The target is an HD domain-containing protein from Bacillaceae.

Target sequence: MSVIQKAISFAAKAHKNQYRKSTDIPYITHPFAVGMLLQEAKCTDAVVAAGILHDTIEDTSTTFEELTEHFGVQIANLVRVASEHDKSLPWSQRKQHTIDMLKDAN

Starting minibinder sequence: MEDYLIIVKATKALVRELIKKGSKERAKEYRKVLKKLDKLEAAIEAGEVSSKQAKVNLGSLTIFAVSQYEEENQ

Predicted structure:
């Protein structure tokens, strides 16, 4: 199973029963869309995986240690960096900011 | 493939919300997207698409739906 597929599976489980505020729309649509945008932008598989996972630490019970165990320290660090920068911006800006940050972080 | 079923169902929920809140003209477009999602869901359930095909097709539809949702809620 590829690292991207593992990230999709992990995020789908981690965000289970989470919804967009005041809706019945499952939250998973957001991180999945971010990951697929990163893939369209030709980012590495590690960056794509980090995009899919980027809200898991902040919005679920997922820990940095758990991500490191499943995906390695590189991906876990990318997730932590992406989590720290996204909260104050509109989604379209957060999307582009997340893409830019992950490309620059290497 | 179960993860893609979870995500296709989630994207359908998002598109249904777009239909509910959109203009009559935009809702017509969103119903076409919902039909594409129904077809993709059925193909996934039948084992008729690869994981790669499911990811690409669902990815495109989900990017579209999420982008439309954020645009309409700004």
């Amino acid at each position: 199973m590829s690292v991207i597929q593992k990230a999709i599976s992990f995020a789908a489980k981690a965000h289970k029963n989470q919804y967009r505020k005041s809706t019945d729309i499952p939250y998973i649509t957001h991180p999945f869309a971010v990951g697929m945008l990163l893939q369209e932008a030709k980012c590495t598989d590690a960056v794509v995986a980090a995009g899919i996972l980027h809200d898991t630490i902040e919005d679920t019970s997922t820990t940095f240690e758990e991500l490191t165990e499943h995906f390695g320290v590189q991906i876990a660090n990318l997730v932590r960096v992406a989590s720290e920068h996204d909260k104050s911006l509109p989604w379209s800006q957060r999307k582009q900011h997340t893409i830019d940050m992950l490309k620059d972080a290497n | 493939m179960e993860d893609y079923l979870i995500i296709v169902k989630a994207t359908k929920a998002l598109v249904r919300e777009l239909i509910k809140k959109g203009s009559k003209e935009r809702a017509k477009e969103y119903r076409k997207v919902l039909k594409k999602l129904d077809k993709l869901e059925a193909a996934i359930e039948a084992g008729e698409v690869s994981s790669k095909q499911a990811k690409v097709n669902l990815g495109s539809l989900t990017i579209f739906a999420v982008s439309q949702y954020e645009e309409e809620n700004q």

All structures and binding effects described here are computational predictions, not experimental measurements.

## Candidate 1: Thr62Phe

Thr62, on the binder's third helix, rests against target Thr29 and Phe32. The Thr62Phe variant is predicted to bind far worse than the starting design, the initial reference, and is dropped. It cannot be placed reliably on the target, probably because an aromatic ring needs more room than this site offers.

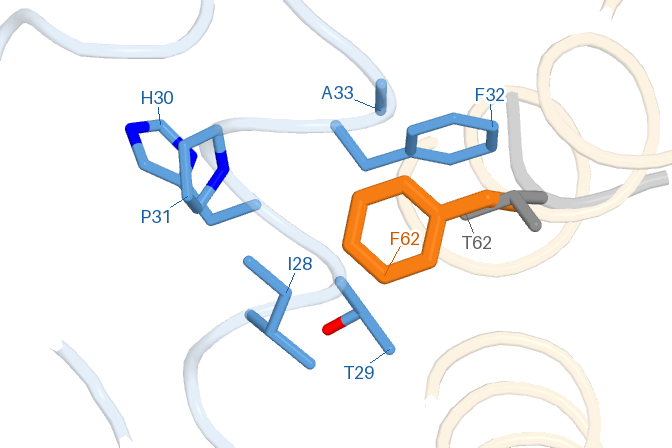
Thr62Phe overlaid on the reference pose near target Thr29 and Phe32, with the old side chain gray, the new one orange and target residues blue. Each close-up shows one of several predicted models, with close polar atoms joined by dashes; a bond that most other predictions lack is treated as absent in the text.

## Candidate 2: Tyr4Leu

Tyr4, on the binder's first helix, hydrogen-bonds to target Gln5 and lies against Gln5, Ile8 and Phe32. In the presence of Tyr4Leu, modelled binding is diminished. The leucine keeps no stable contact and the binder shifts, suggesting that tyrosine's reach and hydroxyl group help to position this end of the helix.

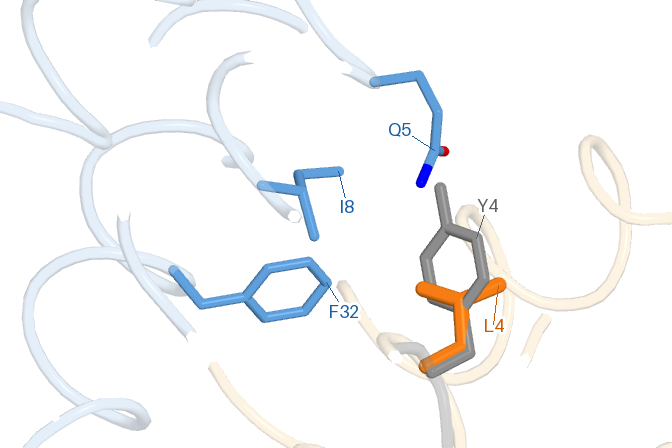
Tyr4Leu with target Gln5, Ile8 and Phe32.

## Candidate 3: Val33Ala

Binder Val33 lies on the second helix and has no persistent contact with the target. Val33Ala is predicted to enhance affinity and becomes the reference. The alanine makes no stable contact either, so the interface does not explain the gain. Alanine's greater preference for helices may benefit the binder's own fold.

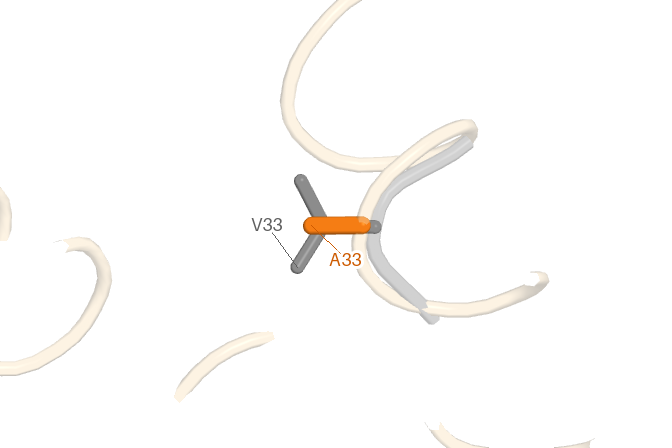
Val33Ala, with no target residue near enough to be drawn.

## Candidate 4: Glu70Phe

Glu70, late in the binder's third helix, forms a salt bridge with target Arg20 and touches Trp91. The computed effect of Glu70Phe on binding is strongly negative. The ring meets target Trp91 and Ser92, but the salt bridge is gone. Nonpolar contact is apparently a poor substitute for a negative charge here.

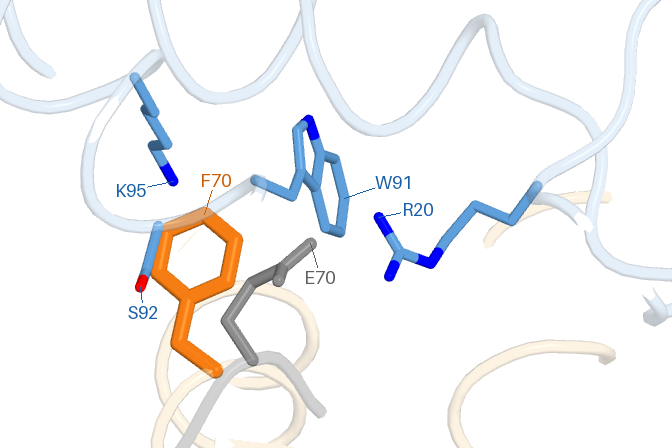
Glu70Phe with target Arg20, Trp91, Ser92 and Lys95.

## Candidate 5: Tyr4His

In the current reference, binder Tyr4 contacts target Ile8 and hydrogen-bonds to Gln5. Tyr4His is predicted to weaken binding. The binder adopts a different pose, in which histidine has no lasting contact. Although aromatic and able to form hydrogen bonds, histidine may, like leucine, be too short to stand in for tyrosine.

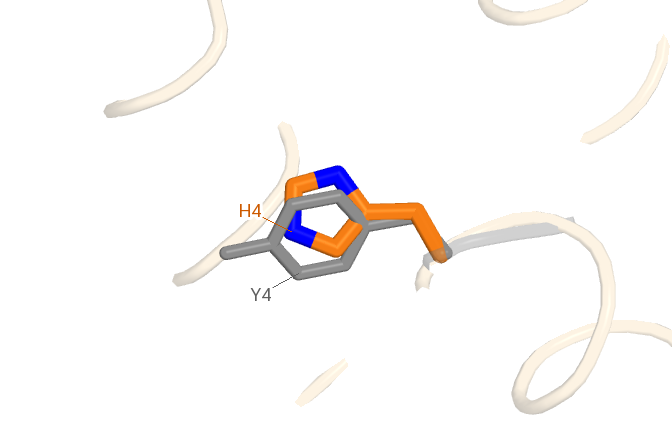
Tyr4His, with the old binder overlaid on the new pose and no target residue within drawing range.

## Candidate 6: Glu70Asp

Binder Glu70, paired with target Arg20 and adjacent to Trp91, is shortened by a methylene group. The Glu70Asp variant is expected to bind better and is kept as the reference. Aspartate preserves both interactions and adds a salt bridge to target Lys95. The shorter side chain seems to hold its carboxylate where both basic residues can reach it.

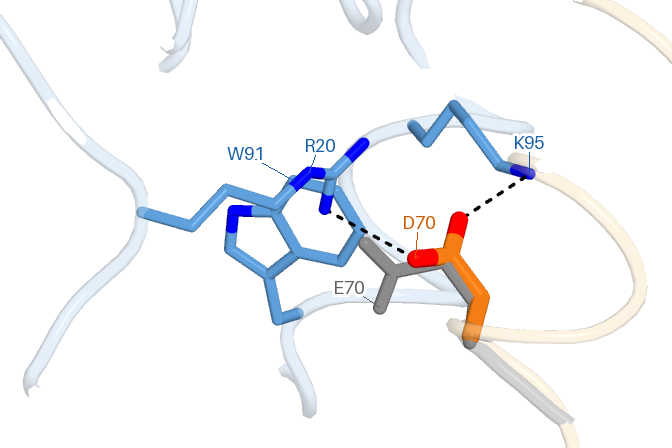
Glu70Asp with target Arg20, Trp91 and Lys95.

## Candidate 7: Ala10Val

Ala10, on the binder's first helix, sits against Pro26 in a target loop. With Ala10Val, predicted binding is greatly diminished, and no dependable pose emerges. The helix probably approaches the loop so closely that even valine's extra methyl groups do not fit.

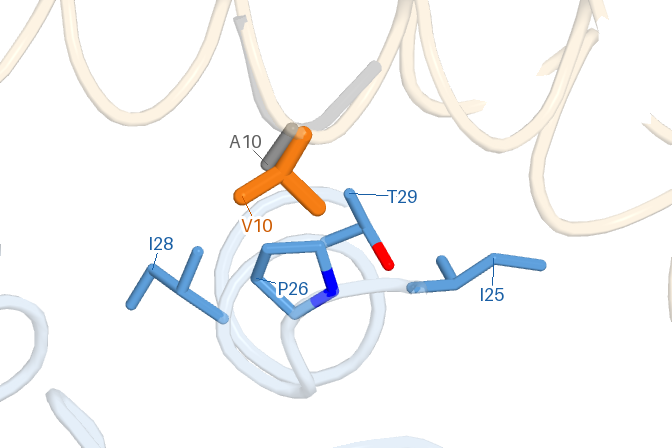
Ala10Val overlaid on the reference pose beside target Ile25, Pro26, Ile28 and Thr29.

## Candidate 8: Ile7Val

Ile7, also on the binder's first helix, makes hydrophobic contact with target Ile28 and Phe32. Ile7Val is predicted to roughly preserve affinity, and the reference is unchanged. Valine retains Phe32 but not Ile28. Elsewhere, binder Ile6 gains contact with target Ala12, while binder Lys55 loses target Ile8. These small rearrangements may offset one another.

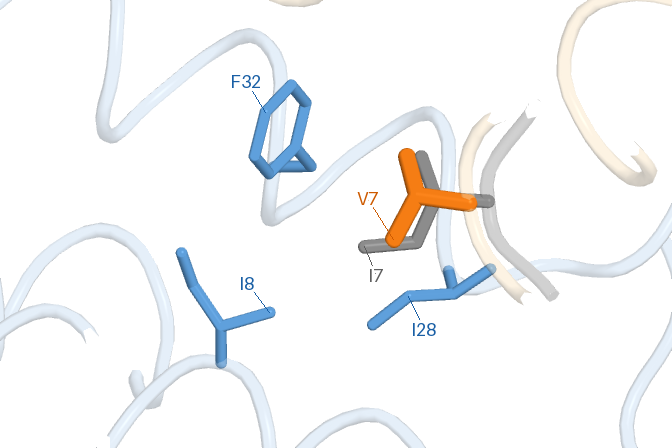
Ile7Val with target Ile8, Ile28 and Phe32.

## Candidate 9: Asp3Ile and Ile63Lys

Binder Asp3 hydrogen-bonds to target Ser9, and binder Ile63, on the third helix, lies over target Ala33, Met36 and Leu37. The modelled effect of Asp3Ile with Ile63Lys is negative. Ile3 touches target Ile8, Ser9 and Ala12 but cannot make the hydrogen bond. Lys63 keeps the old neighbours and adds a salt bridge to target Glu40, while binder Tyr4 and Lys55 both lose target Ile8. The lost hydrogen bond or the charge beside a nonpolar patch could be responsible, but the changes cannot be separated.

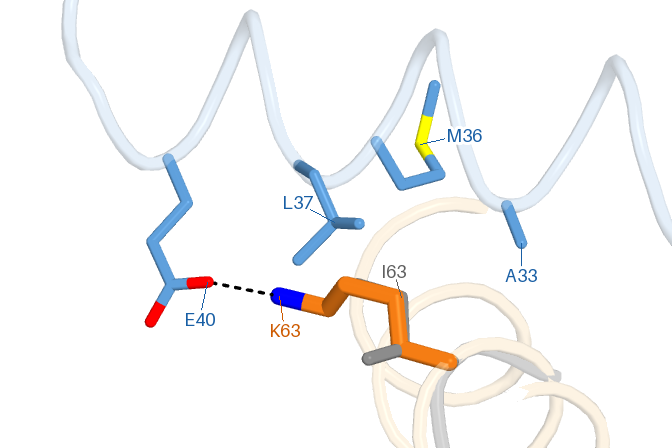
Ile63Lys with target Ala33, Met36, Leu37 and Glu40.

## Candidate 10: Ile63Gln and Tyr69Glu

Binder Ile63 covers target Ala33, Met36 and Leu37, while binder Tyr69 leans on the loop residues Arg20 and Ile25. Together, Ile63Gln and Tyr69Glu are predicted to weaken binding. Gln63 meets the same residues, though with a polar group. Glu69 gives up Ile25 and forms a salt bridge with Arg20, which binder Asp70 no longer pairs with. The acids may be competing for that arginine, although either change could account for the loss.

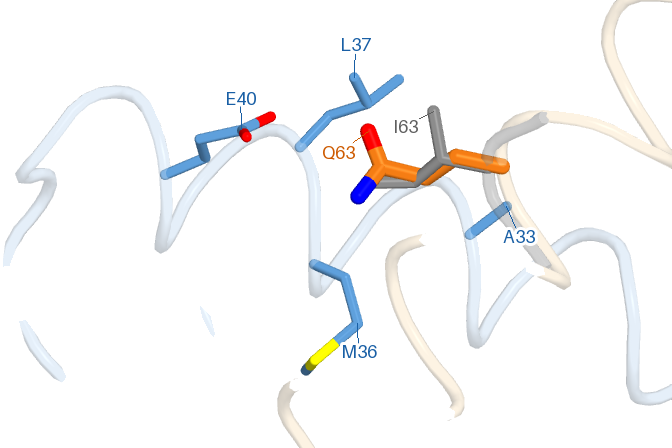
Ile63Gln with target Ala33, Met36, Leu37 and Glu40.

## Candidate 11: Ala10Phe

The methyl group of binder Ala10, which touches target Pro26, is extended by an aromatic ring. The Ala10Phe variant is computed to bind much worse and is dropped. The binder settles in another pose, with Phe10 against target Ala41. As with valine, the likely cause is a lack of space beside Pro26.

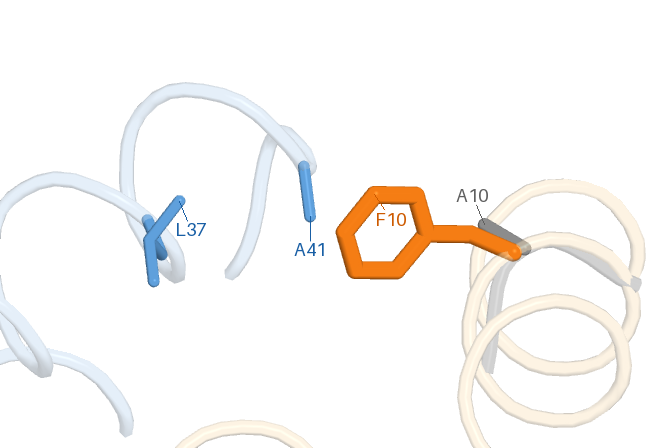
Ala10Phe near target Leu37 and Ala41, with the old binder overlaid on the new pose.

## Candidate 12: Thr62Val

Binder Thr62, in contact with target Thr29 and Phe32, exchanges its hydroxyl for a methyl group. In the presence of Thr62Val, binding appears diminished in the model. Valine keeps both neighbours and reaches target Ala33, which binder Ile63 loses, and binder Tyr4 regains target Phe32. These contacts do not clearly explain the decline. Taken with the phenylalanine result, it suggests that the site prefers a residue both small and somewhat polar.

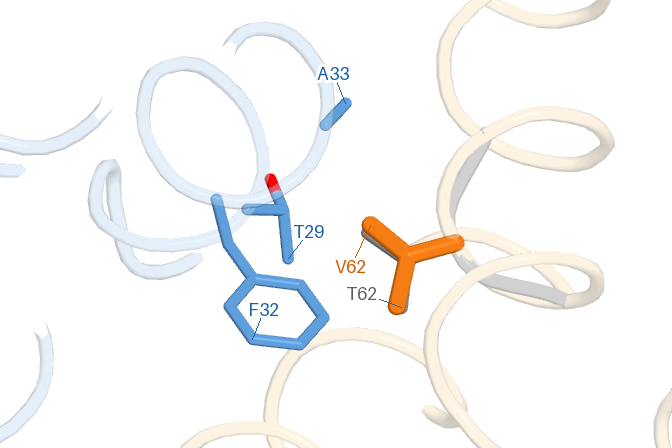
Thr62Val with target Thr29, Phe32 and Ala33.

## Candidate 13: Ser67Asn

Ser67, on the binder's third helix, only grazes target Lys95. Ser67Asn is predicted to be affinity-enhancing and is carried forward as the reference. Asparagine hydrogen-bonds to Lys95, and binder Val66 and Asp70 gain packing contact with the same lysine. The longer side chain plausibly brings an acceptor within reach of the lysine's amino group and helps hold it against the helix.

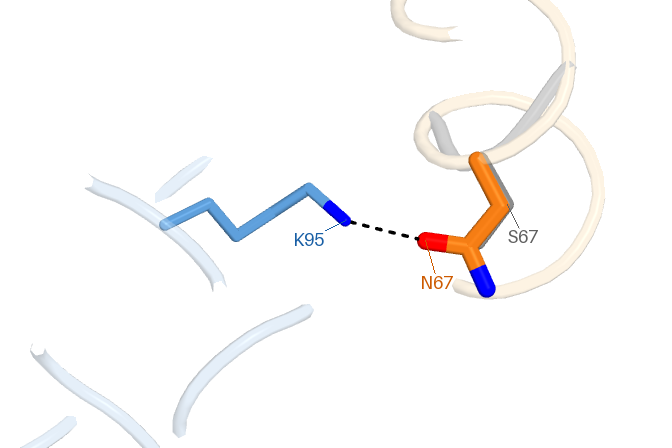
Ser67Asn with target Lys95.

## Candidate 14: Val66Phe

Binder Val66 nestles among target Thr29, Ala33 and Lys95. The predicted effect of Val66Phe on binding is sharply negative. The ring keeps Ala33 and Lys95 but trades Thr29 for target His30, and binder Ile63 loses contact with Ala33. The added bulk probably disturbs the seating of the third helix.

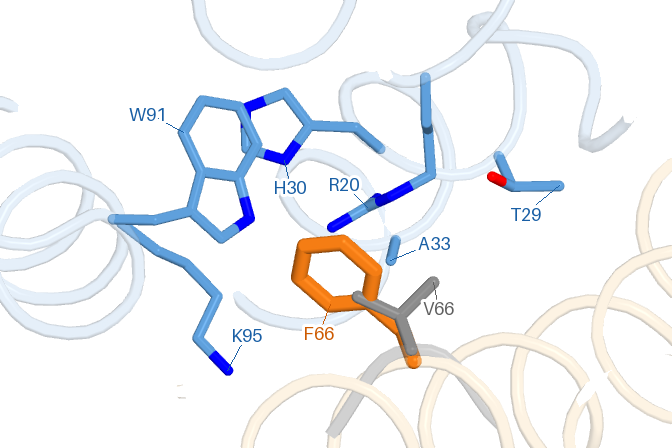
Val66Phe with target Thr29, His30, Ala33 and Lys95.

## Candidate 15: Asn67Ile

Binder Asn67 hydrogen-bonds to target Lys95. In the calculations, Asn67Ile weakens binding. Isoleucine cannot accept a hydrogen bond and finds no consistent contact in its place. Together with the serine comparison, this suggests that the position needs a polar group long enough to reach the lysine.

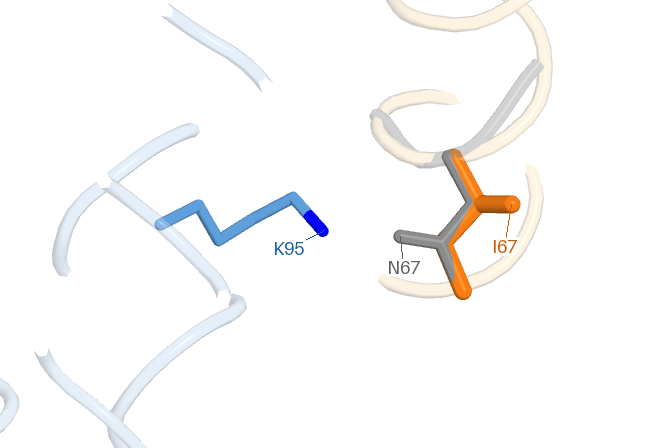
Asn67Ile with target Lys95.

## Candidate 16: Ala10Phe

Phenylalanine again replaces binder Ala10 beside target Pro26, now in the reference containing Asn67. The variant is predicted to bind far worse and is discarded. This time it has no reliable pose at all. The added hydrogen bond on the third helix does not seem to compensate for crowding at the first.

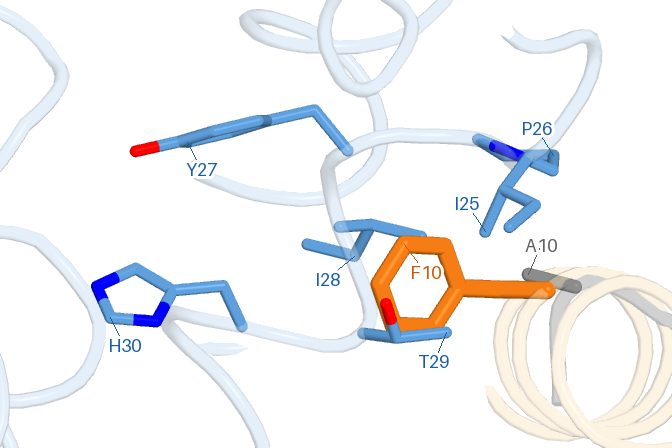
Ala10Phe overlaid on the reference pose near target Ile25, Pro26, Ile28 and Thr29.

## Candidate 17: Tyr4Ser and Tyr69Asn

Binder Tyr4 engages target Gln5 and Ile8, and binder Tyr69 rests on target Arg20 and Ile25. With Tyr4Ser and Tyr69Asn, modelled binding falls steeply, and the binder's placement becomes uncertain. Removing large rings from both ends of the interface may leave too little to orient it, but the share of each change is unknown.

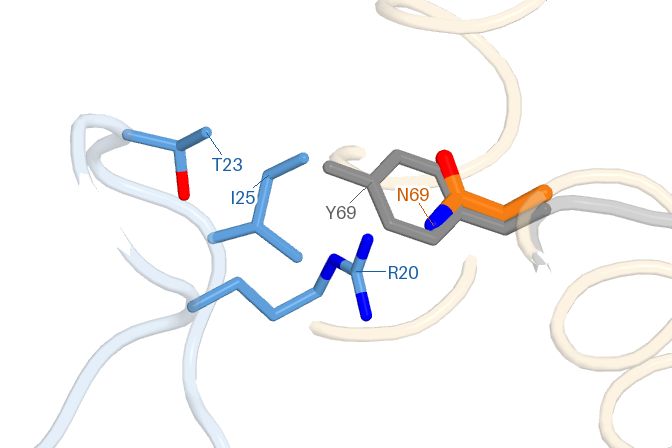
Tyr69Asn with target Arg20, Thr23 and Ile25.

## Candidate 18: Ala13Ile and Lys55Leu

Ala13, on the binder's first helix, scarcely reaches target Ile25 and Pro26. Lys55, on its third helix, touches target Met36 and hydrogen-bonds to Gln39. The combination of Ala13Ile and Lys55Leu is predicted to enhance affinity and becomes the reference.

Ile13 now sits against Ile25 and Pro26, while Leu55 gives up the hydrogen bond and contacts Phe32 as well as Met36. Binder Ser51 replaces Tyr4 as the hydrogen-bond partner of target Gln5, binder Ile63 reaches target Glu40, and binder Val66 loses target Lys95. Better coverage of nonpolar surface is a plausible explanation, though neither change can be credited alone.

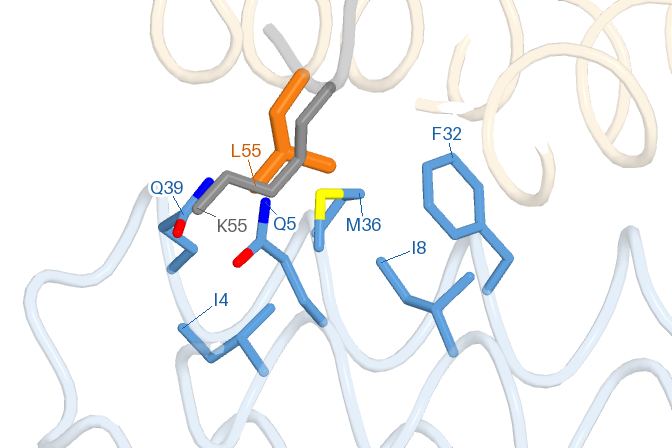
Lys55Leu with target Phe32, Met36 and Gln39.

## Candidate 19: Tyr69Met and Asp70Leu

Binder Tyr69 contacts target Arg20 and Ile25, and binder Asp70 forms salt bridges with Arg20 and Lys95. The computed effect of Tyr69Met with Asp70Leu is negative. Met69 retains only Arg20, and Leu70 touches target Trp91 with no salt bridges. Binder Asn67 also loses its hydrogen bond to Lys95, and binder Ile63 its contact with target Glu40. Loss of the charge is a likely contributor, as with Glu70Phe, but the methionine may matter too.

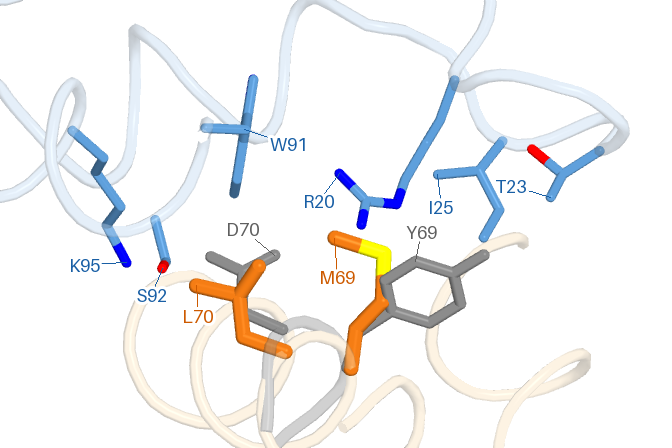
Tyr69Met and Asp70Leu with target Arg20, Ile25, Trp91 and Lys95.

## The final design and the target's preferences

The best design is candidate 18, which carries Ala13Ile, Val33Ala, Lys55Leu, Ser67Asn and Glu70Asp. It is predicted to bind far better than the starting design, and its interface is modelled with confidence.

Final sequence: MEDYLIIVKATKILVRELIKKGSKERAKEYRKALKKLDKLEAAIEAGEVSSKQALVNLGSLTIFAVNQYDEENQ

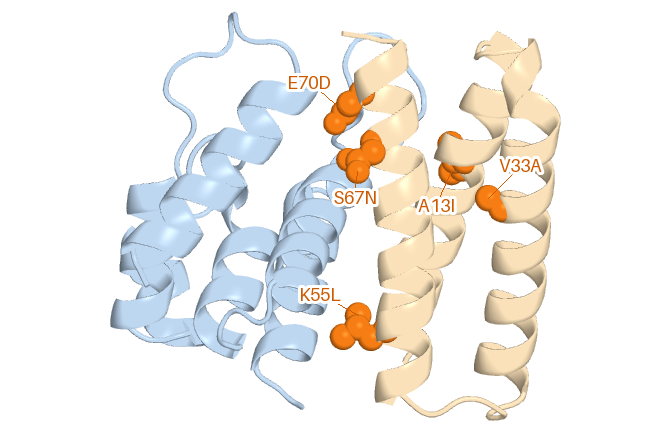
The final complex, with the target pale blue, the binder pale orange and side chains that differ from the start as orange spheres.

The predictions favor hydrophobic side chains on the binder's first and third helices, fitted to the space available. Binder Ile7, Leu55, Leu58 and Ile63 cover the target surface formed by Ile28, Phe32, Ala33, Met36 and Leu37, with valine tolerated at position 7. Binder Ile13, Leu14, Glu17 and Tyr69 surround target Ile25. Where the fit appears tight, the predictions favor small residues: alanine at binder position 10, threonine at 62 and valine at 66.

At the edges, they favor well-placed polar groups. Binder Asp70 pairs with target Arg20 and Lys95, and Asn67 hydrogen-bonds to Lys95. At the other end, binder Asp3 and Ser51 hydrogen-bond to target Ser9 and Gln5, respectively, although neither is tested alone. Binder Tyr4 outperforms its replacements in earlier references, but has no steady contact in the final complex.

The predictions argue against enlarging binder positions 10, 62 or 66, and against nonpolar residues at 67 or 70. Polar replacements for Ile63 and substitutions of Tyr69 also fare poorly, though only paired changes support this. A new contact is not enough in itself, since several candidates gain one and are still predicted to bind worse.